The target was the ribonuclease VapC, a toxin of bacterial toxin–antitoxin systems. The site was a largely helical surface mixing nonpolar and acidic side chains.

Target sequence: MTERYLADTSALVRFFRGQTGAEWDQAVSSGLVGVCEPVRQEYLRAVGGRPAYYEAAGLLHEIFPYFTVPDSCWTESAALQERLADASRHQSAGPVDLLVAVTATHHKLTVLHADLDYEAIATLTGQPVRRIDKPAG

Starting minibinder, 71 residues: MSEVKLTEEDRARLRRMEEDPEDRAAIEKLRRVVREEFGAEPSDRDYVLLARNGRKNLRPVLIAVRRYKGQ

Computed backbone of the complex, before any changes:
Amino acid sequence: MTERYLADTSALVRFFRGQTGAEWDQAVSSGLVGVCEPVRQEYLRAVGGRPAYYEAAGLLHEIFPYFTVPDSCWTESAALQERLADASRHQSAGPVDLLVAVTATHHKLTVLHADLDYEAIATLTGQPVRRIDKPAG
Amino acid sequence: MSEVKLTEEDRARLRRMEEDPEDRAAIEKLRRVVREEFGAEPSDRDYVLLARNGRKNLRPVLIAVRRYKGQ
Repeated sequence: MTERYLADTSALVRFFRGQTGAEWDQAVSSGLVGVCEPVRQEYLRAVGGRPAYYEAAGLLHEIFPYFTVPDSCWTESAALQERLADASRHQSAGPVDLLVAVTATHHKLTVLHADLDYEAIATLTGQPVRRIDKPAG
Repeated sequence: MSEVKLTEEDRARLRRMEEDPEDRAAIEKLRRVVREEFGAEPSDRDYVLLARNGRKNLRPVLIAVRRYKGQ
């Protein structure tokens, strides 16, 4: 079974800057790397100017499979934040990070990132995470 | 399945791209990739994607094209 990924904002930034290796570019072109709405919005918020916004939105739509955030996301992300707080790690994960982690678990996806904050989540939850700034497998 | 068509604005952008050597090279790269890897001419969808994103986004455009043609 081929591993599938959910990209966070840091992974998207690296991808569009061309800072991913050929193996990750191939994984993306094979449809193995998806996005969810919180990441889409976070990424697009940082794009400058009206023309650049719609160019980026169009490319995201064409490149990445879309994974819906589950209906239970607010309950689950709140619970995840409490678990992090019990370990004094809650400051390392923002709301979007929590939603990505919950969404990836729901769809059985590996979080693809370039941000060490997901390592704190993975230490707690055991969910698979991978760094896009290291070689794909 | 959505059908993507070139608008007149898209066609005008492509004509302007043909006038600049570097933009023209991007169009030719798109043609070469689609011909060599998929045995076809670029579709309107392919040209729309390049026209709206320009030469600066050629790499992600080609990745998108490979993804949706390879499905």

All structures and effects below were predicted by computation, and real binding may differ. Each variant was made from, and compared with, the best design so far (the reference). Mutated residues were always the binder's.

## Variant 1

Ile63 to Glu altered a helix 4 residue that lay against target Phe15, Asp25, Val28 and Ser29. The modelled interaction became far weaker. No reliable pose emerged, probably because a carboxylate suited neither the nonpolar patch nor target Asp25.

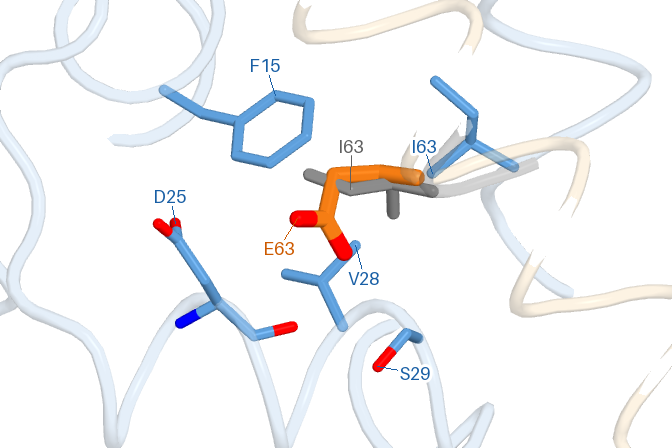
Ile63 to Glu near target Phe15, Asp25 and Val28, with the old side chain gray, the new one orange and target residues blue. The close-ups each come from a single predicted structure, whose polar contacts are dashed; only those that persist from model to model count as bonds in the text.

## Variant 2

Val61 to Trp enlarged a helix 4 residue that grazed target Leu59. The modelled interaction weakened. Tryptophan only skimmed target Leu59 and Glu62, while binder Arg67 moved its hydrogen bond from the backbone of target Glu62 to that of Ile63, perhaps because the bulk nudged the helix.

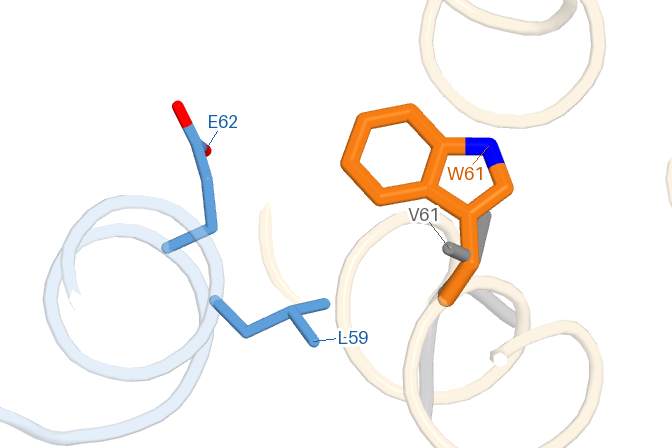
Val61 to Trp beside target Leu59 and Glu62.

## Variant 3

Asn57 to Ser, in a loop, accompanied Pro60 to Ala and Arg66 to Glu in helix 4. The original residues touched target Leu59, Phe16 and, marginally, Ser29, respectively. A much weaker modelled interaction resulted. The binder could not be placed confidently; reduced packing or the charge reversal might have been responsible.

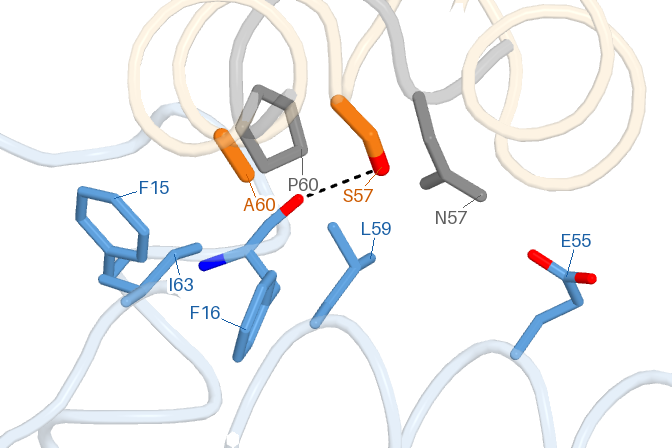
Pro60 to Ala and Asn57 to Ser near target Phe16 and Leu59.

## Variant 4

Val48 to Ala and Asn53 to Ser in helix 3 joined Tyr68 to His in helix 4. Val48 had no consistent target contact, Asn53 rested on target Leu59, and Tyr68 brushed target Glu62. The modelled interaction strengthened, and this variant became the reference. His68 hydrogen-bonded to the side chain and backbone of target Glu62, and binder Arg67 added a bond to the backbone of target Ile63. Ala48 and Ser53 behaved like their predecessors, making histidine the likeliest contributor, although the mutations were not separated.

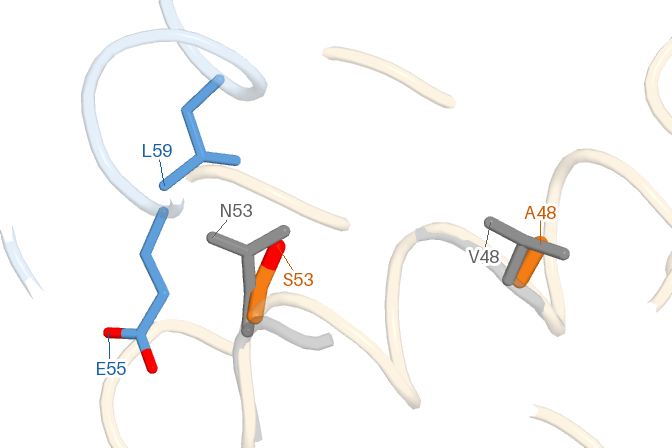
Asn53 to Ser and Val48 to Ala, with target Glu55 and Leu59.

## Variant 5

Pro60 to Asp replaced a ring resting on target Phe16 and Leu59. This weakened the modelled interaction. Aspartate kept both contacts, with some rearrangement around binder Ala64 and Arg67, but its charge was probably costly against nonpolar partners.

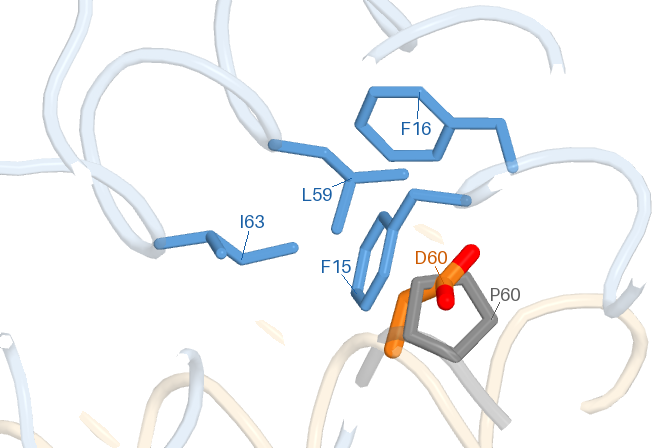
Pro60 to Asp beside target Phe16 and Leu59.

## Variant 6

Arg45 to Ile and Leu49 to Tyr in helix 3 were combined with Arg67 to Glu in helix 4. Arg45 had formed a salt bridge with target Glu62, which Leu49 also touched. Arg67 had contacted target Ser29, Gly31, Ile63 and Pro65 and hydrogen-bonded to the target backbone at Glu62 and Ile63. The modelled interaction was far weaker. No dependable pose remained, plausibly because two positive charges were lost near an acidic surface.

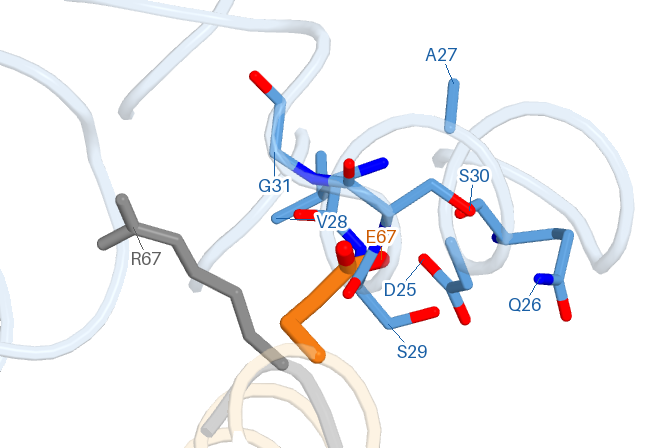
Arg67 to Glu, with the variant overlaid on the earlier design's pose, near target Asp25 through Gly31.

## Variant 7

His68 to Phe replaced the ring that hydrogen-bonded to target Glu62. The modelled interaction was essentially unchanged, and the reference stood. Phenylalanine lay against Glu62 without those bonds, while neighboring contacts shifted, suggesting that the histidine's bonds were dispensable.

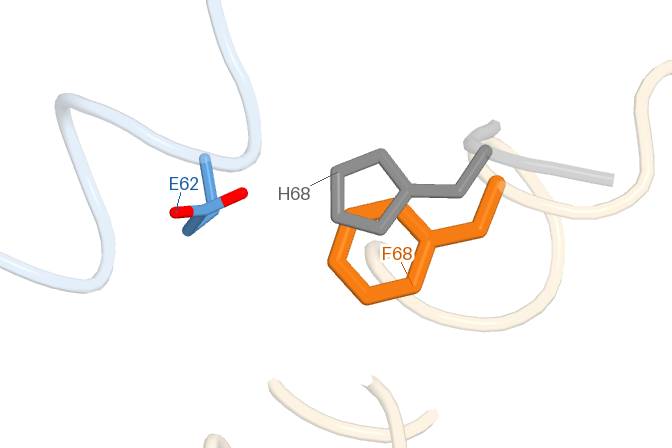
His68 to Phe beside target Glu62.

## Variant 8

Asn57 to Tyr enlarged the loop residue touching target Leu59. The result was a weaker modelled interaction. Tyrosine additionally reached target Phe16, but binder Arg67 lost its bond to the backbone of target Glu62, possibly because the ring disturbed the fit.

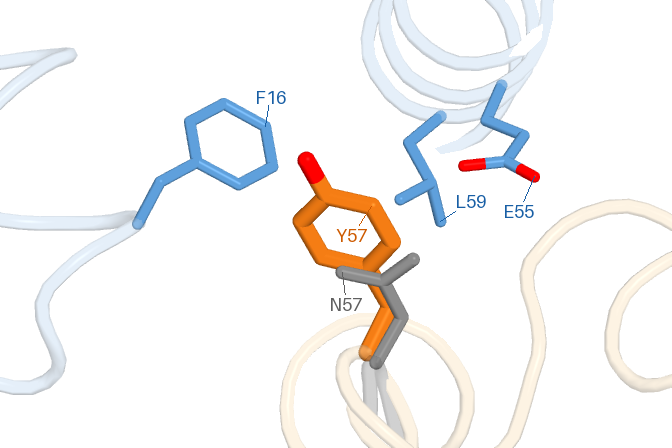
Asn57 to Tyr near target Phe16, Glu55 and Leu59.

## Variant 9

Arg66 to Val shortened a side chain that only grazed target Ser29. The modelled interaction lost strength. Valine sat more firmly on Ser29, so the contacts did not explain the result; the lost positive charge may have mattered.

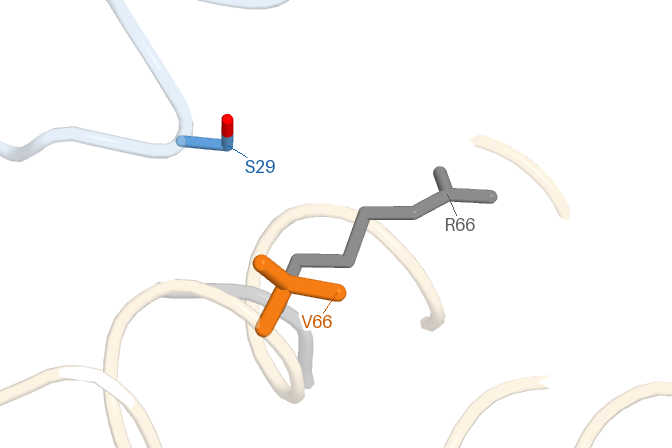
Arg66 to Val beside target Ser29.

## Variant 10

Ile63 to Met changed the residue facing target Phe15, Asp25, Val28 and Ser29. The modelled interaction grew weaker. Methionine no longer met Ser29, and binder Arg67 lost its bond to the backbone of target Ile63. The branched, less flexible isoleucine probably fitted better.

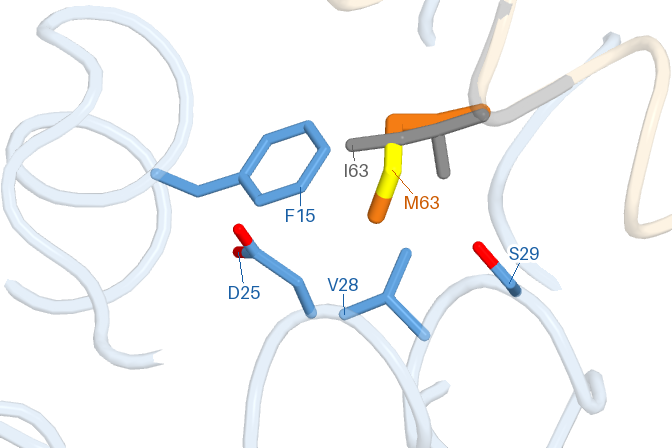
Ile63 to Met among target Phe15, Asp25, Val28 and Ser29.

## Variant 11

Arg67 to Glu, now alone, altered the residue that spanned target Ser29, Gly31, Ile63 and Pro65 and bonded to the target backbone. The modelled interaction weakened sharply. Glutamate retained only packing with target Ser29 and Ile63, presumably because it was shorter and could not donate hydrogen bonds to backbone carbonyls.

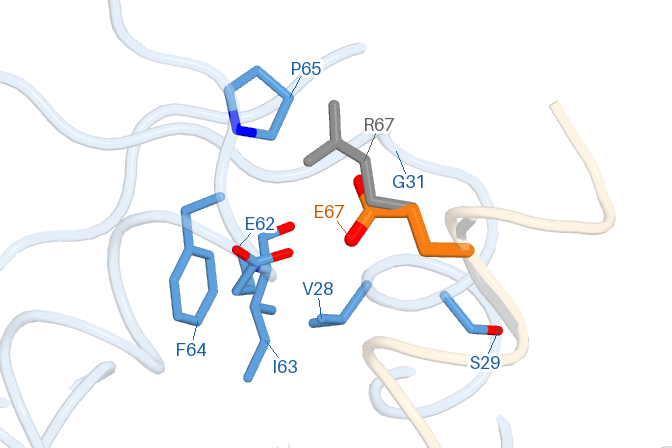
Arg67 to Glu near target Ser29, Gly31, Glu62, Ile63 and Pro65.

## Variant 12

Gly70 to Arg added a side chain near the end of helix 4, where glycine had made no lasting target contact. A stronger modelled interaction made this the new reference. Arg70 touched and hydrogen-bonded to target Ser29, binder Arg67 formed a backbone-to-backbone bond with that serine, and binder Ala64 reached target Ile63. The arginine likely secured the helix end.

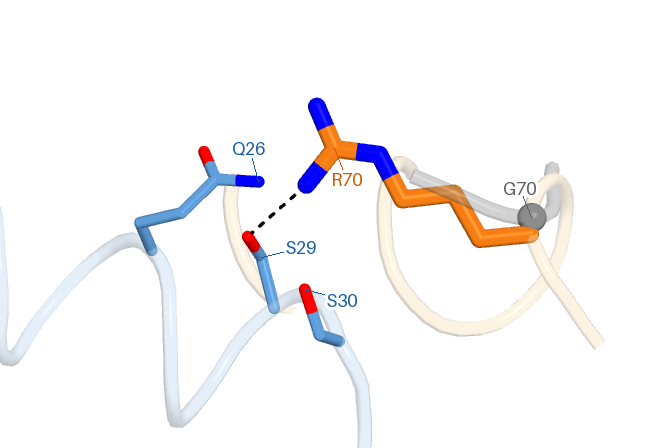
Gly70 to Arg near target Gln26, Ser29 and Ser30.

## Variant 13

Pro60 to Leu replaced the proline lying on target Phe16 and Leu59. The modelled interaction gained strength, and the mutation was carried into the reference. Leucine kept both partners and added target Phe15 and Ile63, probably filling the hydrophobic patch more completely. Binder Asn57 also gained a hydrogen bond to target Glu55.

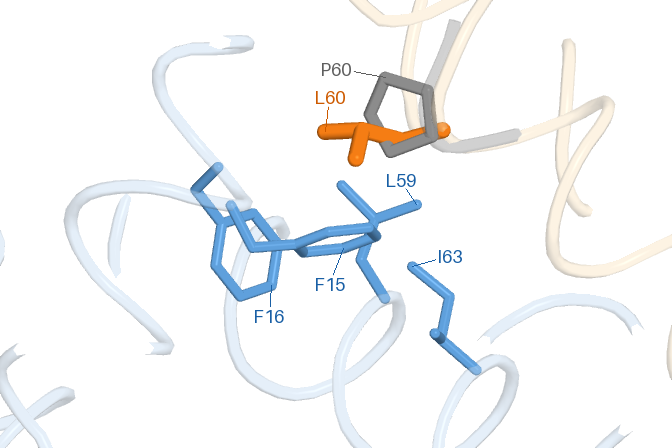
Pro60 to Leu among target Phe15, Phe16, Leu59 and Ile63.

## Variant 14

Arg45 to Lys exchanged the salt-bridge partner of target Glu62. The modelled interaction held about level, and the reference kept arginine. Lysine preserved the bridge, suggesting that either cation served.

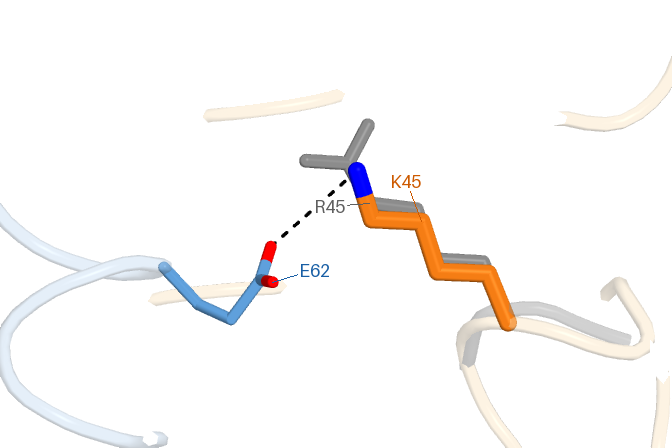
Arg45 to Lys beside target Glu62.

## Variant 15

Leu60 to Met changed the residue covering target Phe15, Phe16, Leu59 and Ile63. This left the modelled interaction weaker. Methionine touched the same residues, but binder Asn57 lost its bond to target Glu55. Leucine's branched shape may have given a steadier fit.

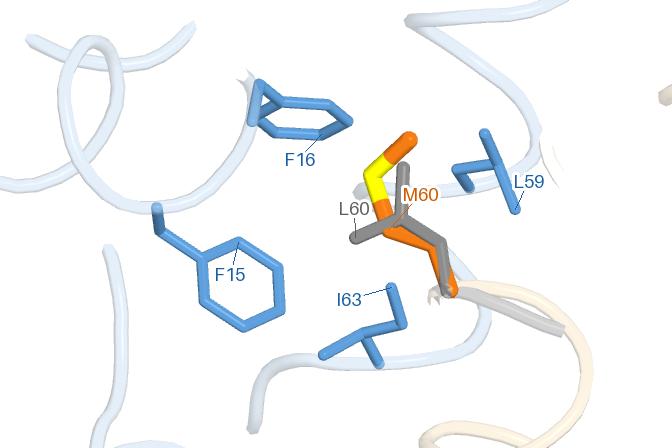
Leu60 to Met among target Phe15, Phe16, Leu59 and Ile63.

## Variant 16

Ser53 to Gln lengthened a helix 3 residue that by then only skimmed target Glu55 and Leu59. Little changed in the strength of the modelled interaction, so serine stayed. Glutamine packed against both and bonded to the backbone of Glu55, but contacts lost by binder Asn57, Ala64 and Arg67 possibly offset the gain.

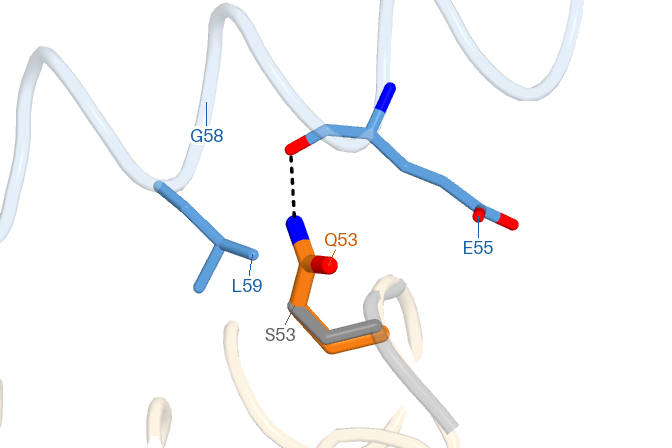
Ser53 to Gln near target Glu55, Gly58 and Leu59.

## Variant 17

Ile63 to Lys put a positive charge where isoleucine met target Phe15, Asp25, Val28 and Ser29. The modelled interaction became much weaker. No trustworthy pose was obtained; despite the nearby aspartate, this patch apparently tolerated neither charge.

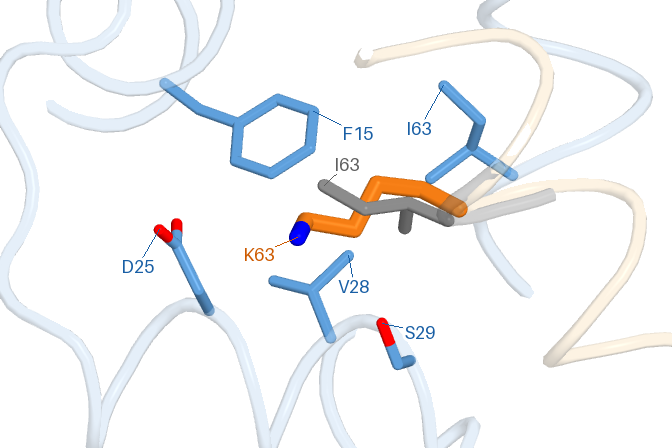
Ile63 to Lys near target Phe15, Asp25 and Val28.

## Variant 18

Ile63 to Ala shortened the side chain contacting target Phe15, Asp25, Val28 and Ser29. The modelled interaction weakened. Alanine merely brushed Phe15 and Ser29, suggesting that the position needed bulk as well as nonpolar character.

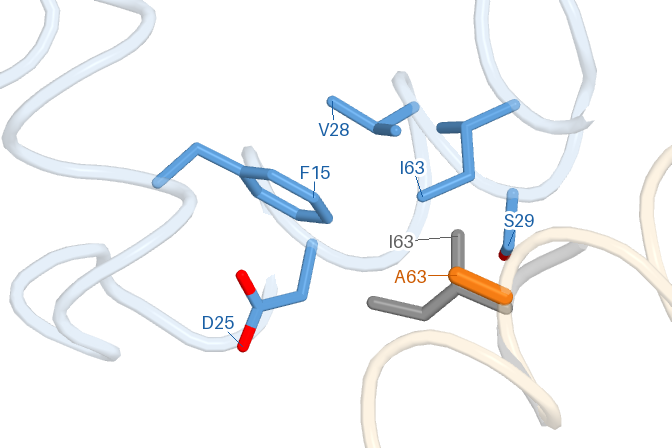
Ile63 to Ala near target Phe15, Val28 and Ser29.

## Final design and target preferences

The best design carried Val48 to Ala, Asn53 to Ser, Pro60 to Leu, Tyr68 to His and Gly70 to Arg. Its modelled interaction was far stronger than the starting design's, and its interface was confidently predicted.

Final sequence: MSEVKLTEEDRARLRRMEEDPEDRAAIEKLRRVVREEFGAEPSDRDYALLARSGRKNLRLVLIAVRRHKRQ

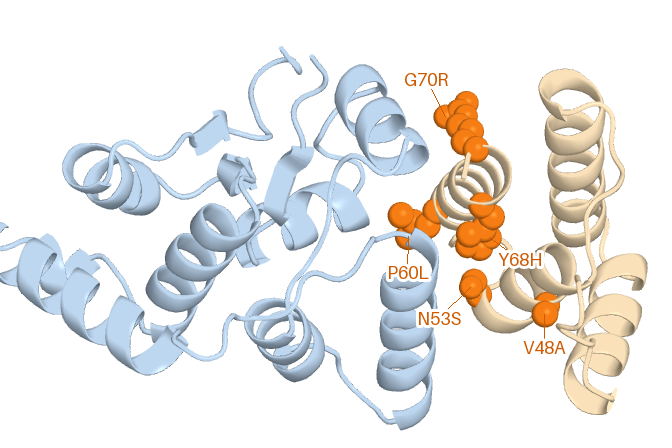
The final complex, with the target pale blue, the binder pale orange and side chains differing from the start as orange spheres.

The predictions favored an interface carried by binder helix 4. Branched hydrophobic residues formed its core: Leu60 against target Phe15, Phe16, Leu59 and Ile63, and binder Ile63 against target Phe15 and Val28. Binder Arg67 supplied a long hydrogen-bond donor to the target backbone near Glu62. At the rim, the predictions favored binder Arg70 beside target Ser29, and accepted Arg or Lys at binder position 45 and His or Phe at 68, both facing target Glu62.

The binder changes they disfavored were charges in the core, methionine at either core position, alanine at 63, glutamate at 67, valine at 66, and large aromatic residues at 57 or 61.